# Tuning an antibody Fv against a phage protein

An arginine sits one residue from the end of the target, a phage protein from an unclassified member of the Caudoviricetes. In the starting antibody Fv, both chains reached this arginine, with other contacts spread over nearby helices and loops. Nothing was tested at the bench: every structure and every effect on binding came from computation.

Target: MTEEFEIQDAACPPRKPIVLNAPASVDKACIAHEEAYKKVFGVVPTGYTYDVDSRMIYVGSDAGVSLKRLKELTRMLNWRA

Starting design: VH: QVQLVQSGAEVKKPGASVKVSCKASGYTFTERNMHWVRQAPGQGLEYMGWIKLYDGETNYAQKFQGRVTMTRDTSISTVYMEVRRLRSDDTAVYYCATDQWVIYVWGQGTLVTVSS VL: DIVMTQSPSSLSASVGDRVTITCRASQNLEKYLHWYQHEPGKAPKLLIYAADNLEGGVTSRFSGSGSGTDFTLTISTLQPEDFATYYCLQEQRYSVTFGGGTKVDIK

Computed backbone of the complex, before any changes:
Amino acid sequence: MTEEFEIQDAACPPRKPIVLNAPASVDKACIAHEEAYKKVFGVVPTGYTYDVDSRMIYVGSDAGVSLKRLKELTRMLNWRA
Amino acid sequence: QVQLVQSGAEVKKPGASVKVSCKASGYTFTERNMHWVRQAPGQGLEYMGWIKLYDGETNYAQKFQGRVTMTRDTSISTVYMEVRRLRSDDTAVYYCATDQWVIYVWGQGTLVTVSS
Amino acid sequence: DIVMTQSPSSLSASVGDRVTITCRASQNLEKYLHWYQHEPGKAPKLLIYAADNLEGGVTSRFSGSGSGTDFTLTISTLQPEDFATYYCLQEQRYSVTFGGGTKVDIK
């Protein structure tokens, strides 16, 4: 029955990636950053992009940051939330 | 490029009010908070409070509770900070500053002089 | 509120000197203390965030260290453009506190 399959998927659907064409580790870090950001500012950033060549992550129109830096920035946001 | 441009210098009498504006550009205005900080002559930086630009929630440092009001107009990307019942020791340069994960971009400052 | 005590309040130094400035917090901040440079007549400038992270565009002569309640800003080789007042800052949702500042003057 297609309904049983859909019910299983609907109860725990795959999370849509926030950032396209990025490793899972980058996407996971962006999700965590989005959650922390919302706690502080009440809204999520415009979006996330990833440059495969430079390995830099862009939050909205901000300057690019490494994965390590994004994780540190996320901890800072959670500290002040 | 993130930029904050403040209104010009003001001279006021004790007992008056002053309202300083801070116009933001280079980022999505409602995605950040705005902070206000002042520096009286010969003194250090003194934190005044913040406004959350998304919904207008404010938090004022205890010293300024009851005398300071922060508001924003999202249609023109502008924050206002008003100090009422001015005293001579309110003479200071007033800064707006936006944050990202920490306070990082500051306006140019607005000198408010309170004198009889 | 969290009290931030900077030391020294002022110092005189020559170009080329190594300068060390301290900030002590009244509560454990983990690593979440930030350093700003303020030249008279200009807006303050972020130098270091979260104790030891150099902000982009800031010269590597600046470094930070510390955690908990004791933090240090170091200028390895003082240059003419480094004569300014330096402030530490802690920022939490309902508590934002600057240190009293450290003025670095030319000797």

Numbering is sequential along each chain. Binder residues are marked heavy or light. Each variant was made from the working design, the best so far, and compared with it.

## 1. Light Y32->L

Light Y32, in CDR-L1, lay against target M76 and W79. When leucine was introduced, predicted binding weakened. No reliable pose emerged, so the idea that leucine covered these bulky residues less well than a ring remained an inference.

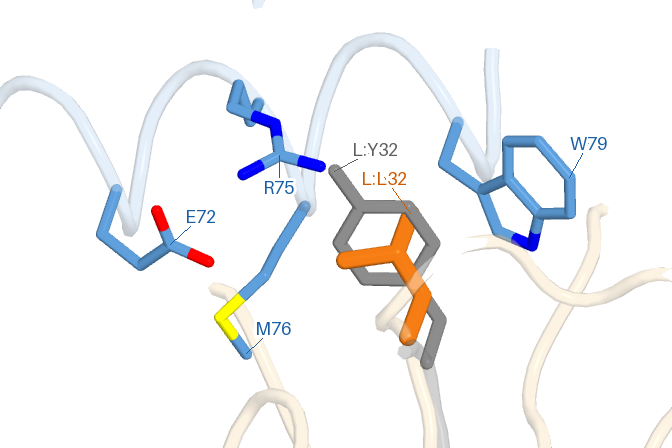
Light Y32->L beside target M76 and W79, with the old side chain gray, the new one orange and target residues blue. Here and below, any dashes link polar atoms that lie close in one sampled model; the discussion ignores those that don't recur across predictions.

## 2. Light Y32->G

Glycine removed the side chain facing target M76 and W79 altogether. Relative to the working design, it made the predicted interaction far weaker. The pose was again uncertain, but the larger penalty suggested that bulk mattered here.

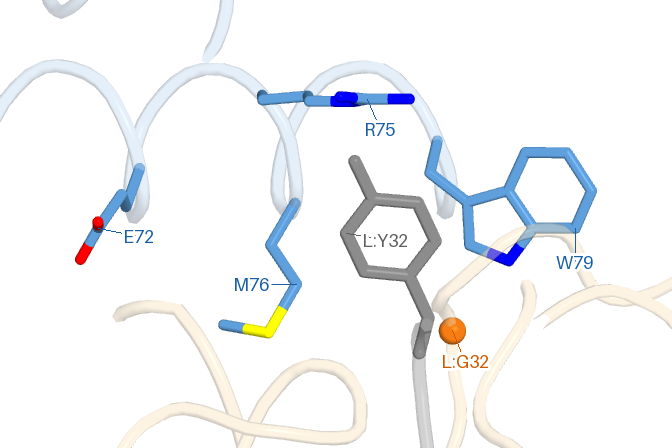
Light Y32->G near target M76 and W79.

## 3. Heavy Q100->R

Heavy Q100, in CDR-H3, hydrogen-bonded to target D62. Owing to the change to arginine, the modelled complex strengthened, and this became the working design.

Heavy R100 formed a salt bridge with target D62, displacing heavy R32 from that role, and took over heavy W101's backbone hydrogen bond to target R80. A positive charge probably suited the aspartate better than a neutral amide had.

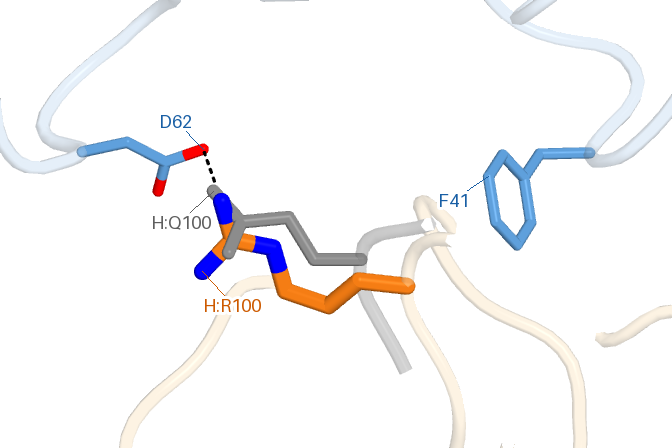
Heavy Q100->R with target F41 and D62.

## 4. Heavy N33->F

Heavy N33, in CDR-H1, touched target F41 and hydrogen-bonded to the backbone of target V40. The phenylalanine variant, modelled with the target, seemed a weaker binder. Its ring met both residues but could not make the hydrogen bond, which the extra nonpolar contact apparently failed to replace.

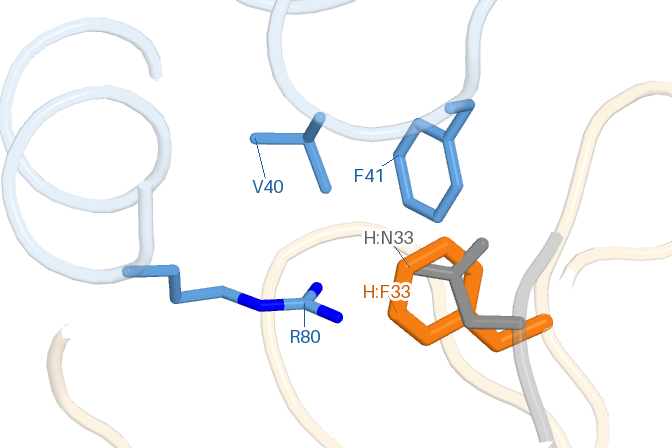
Heavy N33->F with target V40, F41 and R80.

## 5. Light Y32->D

In the working design, light Y32 rested on target R75, M76 and W79. When aspartate was introduced, predicted binding weakened. It paired with target R75 and still touched W79 but left M76, while heavy R100 lost its salt bridge. A new charge pair seemed a poor trade for the ring's broad surface.

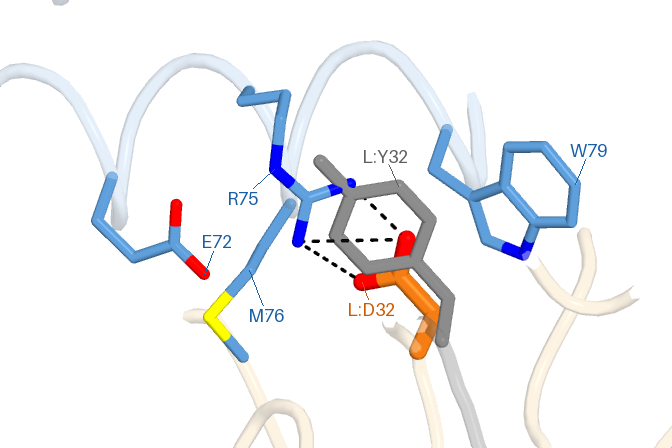
Light Y32->D with target R75, M76 and W79.

## 6. Light N53->L

Light N53, in CDR-L2, hydrogen-bonded to target R69. Relative to the working design, leucine made the predicted interaction neither stronger nor weaker. It only grazed target R69 and E72, suggesting that the hydrogen bond was dispensable or offset by contacts gained elsewhere. The asparagine stayed.

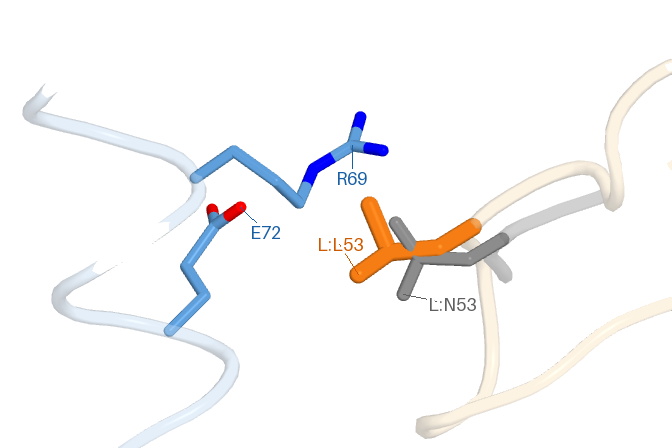
Light N53->L near target R69 and E72.

## 7. Heavy I103->L

Heavy I103, in CDR-H3, had no steady contact with the target. Owing to its replacement by leucine, the modelled complex weakened. Leucine made no steady contact either, but heavy D99 and R100 each lost a contact with target R80. The effect may have been indirect, through the shape of the loop.

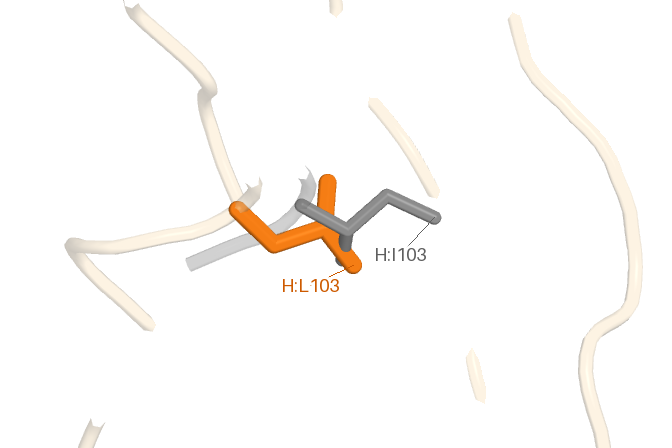
Heavy I103->L, with no target residue close enough to be drawn.

## 8. Heavy R32->Y

Heavy R32, in CDR-H1, leaned on target F41. The tyrosine variant seemed a far weaker binder in the model. Its ring touched target Y37 and F41 and hydrogen-bonded to D62, so its own contacts did not explain the drop. Losing a positive charge near that aspartate, or disturbing CDR-H3's contacts with target R80, may have contributed.

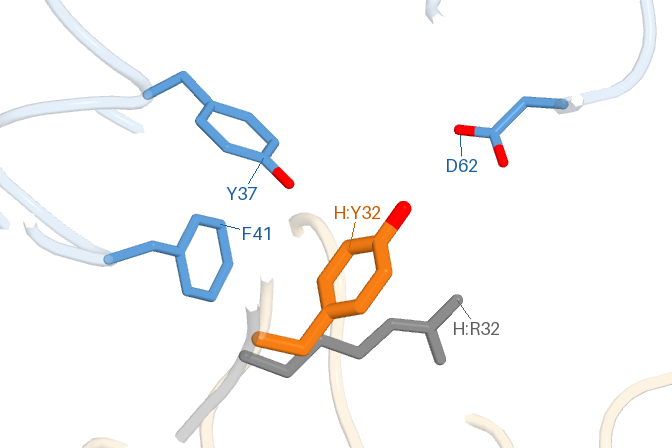
Heavy R32->Y with target Y37, F41 and D62.

## 9. Heavy D99->E

Heavy D99, in CDR-H3, nestled against target F41 and R80 and formed a salt bridge with the latter. When glutamate was introduced, predicted binding weakened. The bridge survived, but the close fit against target R80 and heavy R100's backbone hydrogen bond were lost. The same charge on a longer side chain apparently fitted less well.

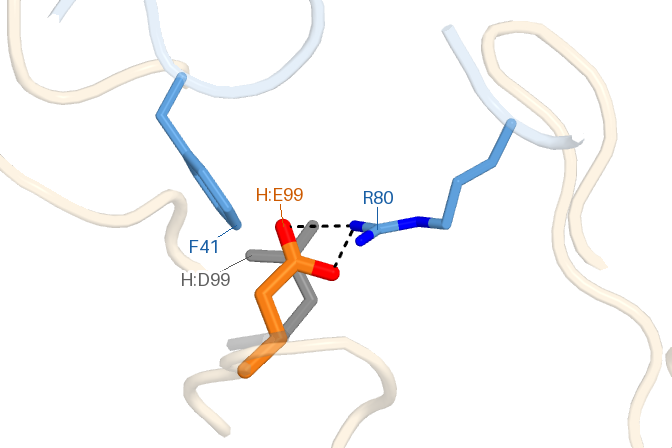
Heavy D99->E with target F41 and R80.

## 10. Light L29->Y

Light L29, in CDR-L1, only brushed target W79. Relative to the working design, tyrosine made the predicted interaction weaker. It made fuller contact with the tryptophan, which left the loss unexplained; perhaps the larger ring strained its own loop.

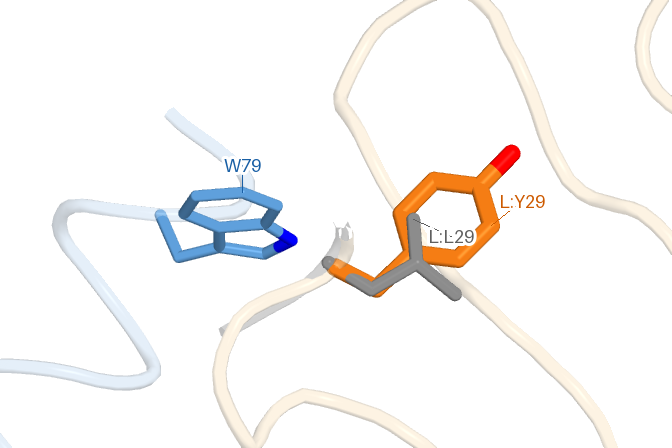
Light L29->Y beside target W79.

## 11. Heavy R100->L

Heavy R100 held a salt bridge to target D62 and a backbone hydrogen bond to target R80. Owing to the change to leucine, the modelled complex weakened. Leucine lost both and settled against target Y37, consistent with a need for positive charge here.

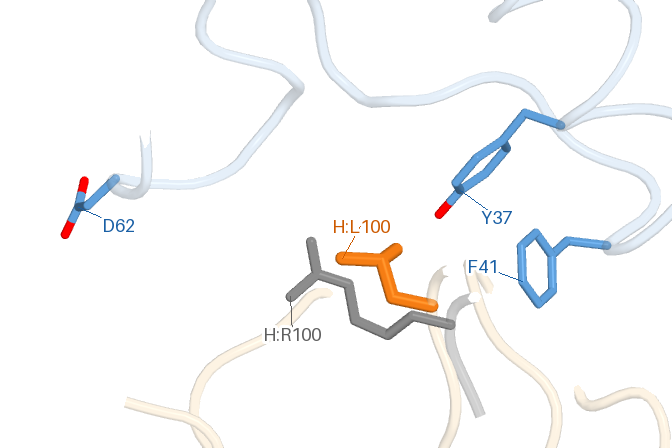
Heavy R100->L with target Y37, F41 and D62.

## 12. Light R93->I

Light R93, in CDR-L3, touched target A81 and made a backbone-to-backbone hydrogen bond with target R80. The isoleucine variant seemed a weaker binder in the model. Both contacts persisted, so the cause was unclear, although heavy K52 slipped off target F41 and heavy D99 sat less closely against target R80.

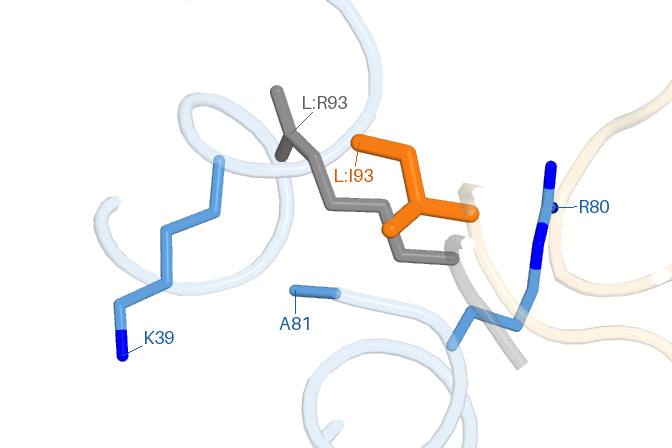
Light R93->I with target K39, R80 and A81.

## 13. Heavy R100->K

Lysine replaced the arginine that linked target D62 and R80. When it was introduced, predicted binding was essentially unchanged. It reproduced both the salt bridge and the backbone hydrogen bond, suggesting that a long, positive side chain sufficed. The working design kept arginine.

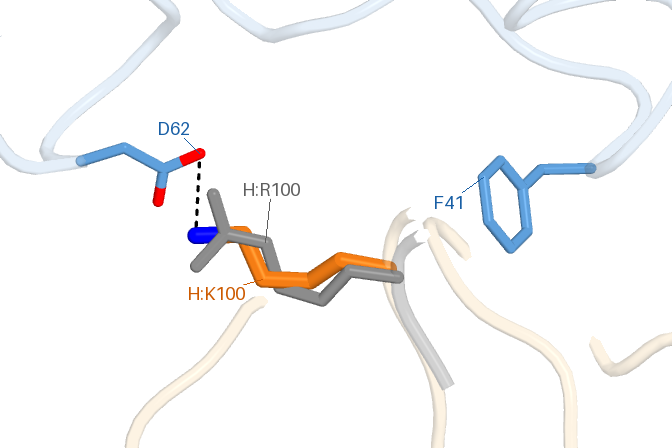
Heavy R100->K with target F41 and D62.

## 14. Light Y49->K

Light Y49, a framework residue, hydrogen-bonded to target R69 and lay against target M76. Relative to the working design, lysine made the predicted interaction weaker. It still reached the methionine, but placed a positive charge beside the arginine, probably exchanging a hydrogen bond for repulsion.

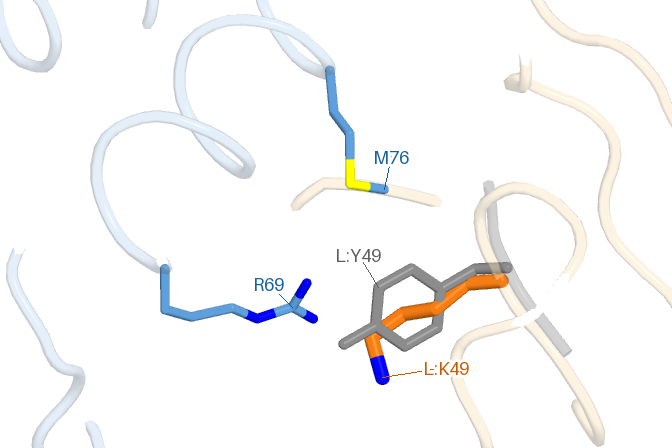
Light Y49->K with target R69 and M76.

## 15. Heavy R100->P

Proline, which has neither a charge nor a backbone NH, replaced the arginine bonded to target D62 and R80. Owing to this change, the modelled complex weakened. Proline only skimmed target Y37, F41, D62 and L77. Heavy R32 regained its salt bridge to the aspartate, but apparently could not compensate.

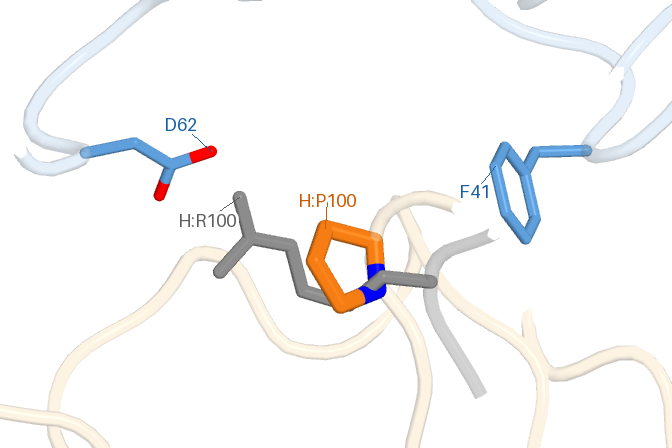
Heavy R100->P near target F41 and D62.

## 16. Light E91->I

Light E91, in CDR-L3, lay against target R80 and formed a salt bridge with it. The isoleucine variant seemed no different as a binder in the model. It kept the contact without the charge, perhaps tolerably because heavy D99 still paired with that arginine. The glutamate was retained.

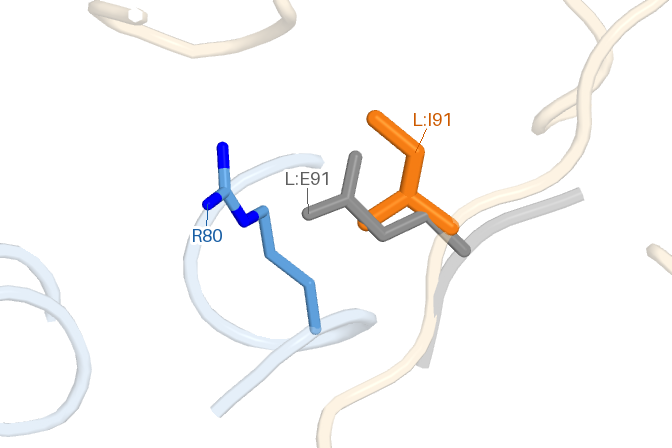
Light E91->I beside target R80.

## 17. Heavy E31->Q

Heavy E31, in CDR-H1, touched target V43, hydrogen-bonded to T46 and made a backbone hydrogen bond to Y37. When glutamine was introduced, predicted binding improved, and the change was kept.

Heavy Q31 retained the backbone bond, lay against target Y37 and hydrogen-bonded both to it and to the backbone of target V44, giving up V43 and T46. An amide can donate hydrogen bonds as well as accept them, which probably suited this uncharged patch better than a carboxylate.

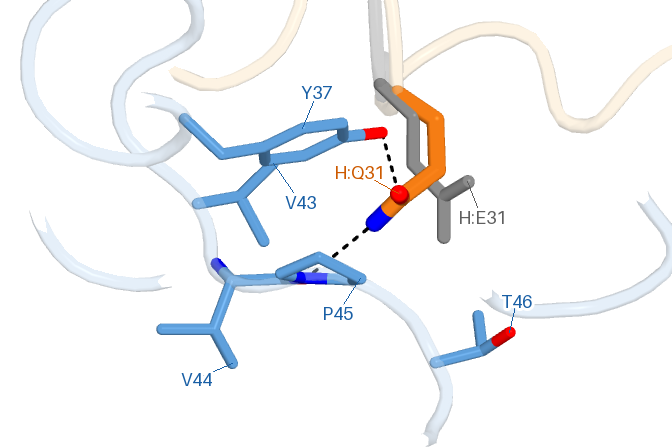
Heavy E31->Q with target Y37, V43, V44, P45 and T46.

## The final design

The best design carried heavy Q100->R and heavy E31->Q. It was predicted to bind far better than the start, with a confidently modelled interface.

Final design: VH: QVQLVQSGAEVKKPGASVKVSCKASGYTFTQRNMHWVRQAPGQGLEYMGWIKLYDGETNYAQKFQGRVTMTRDTSISTVYMEVRRLRSDDTAVYYCATDRWVIYVWGQGTLVTVSS VL: DIVMTQSPSSLSASVGDRVTITCRASQNLEKYLHWYQHEPGKAPKLLIYAADNLEGGVTSRFSGSGSGTDFTLTISTLQPEDFATYYCLQEQRYSVTFGGGTKVDIK

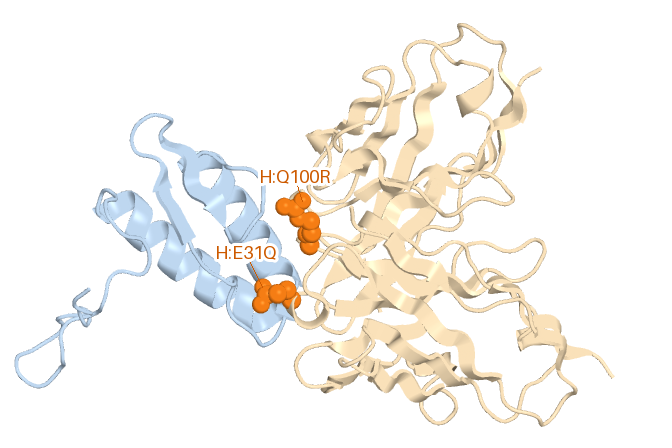
The whole final complex, with the target pale blue, the binder pale orange and the side chains that differ from the start as orange spheres.

## What this target wants

The predictions favored a long, positive side chain at heavy 100, arginine or lysine, facing target D62, and the short aspartate at heavy 99 against target R80. Along the target's Y37 to V44 stretch, they favored neutral amides that could hydrogen-bond to its backbone: glutamine at heavy 31 and asparagine at heavy 33.

Around target M76, they favored tyrosines, with light Y32 also covering target W79 and light Y49 hydrogen-bonding to target R69. Heavy W101 lay against target L73, M76 and L77, and heavy Y54 against target G42 and V43, though neither was varied. Light 53 and 91 each tolerated a nonpolar replacement without predicted gain.

The predictions argued against shrinking light Y32, removing the charge at heavy 100 or placing a positive charge beside target R69. They also disfavored new aromatic rings at heavy 32, heavy 33 and light 29, even where these added contacts. Heavy I103 and light R93 were best left alone, although their direct contacts did not show why.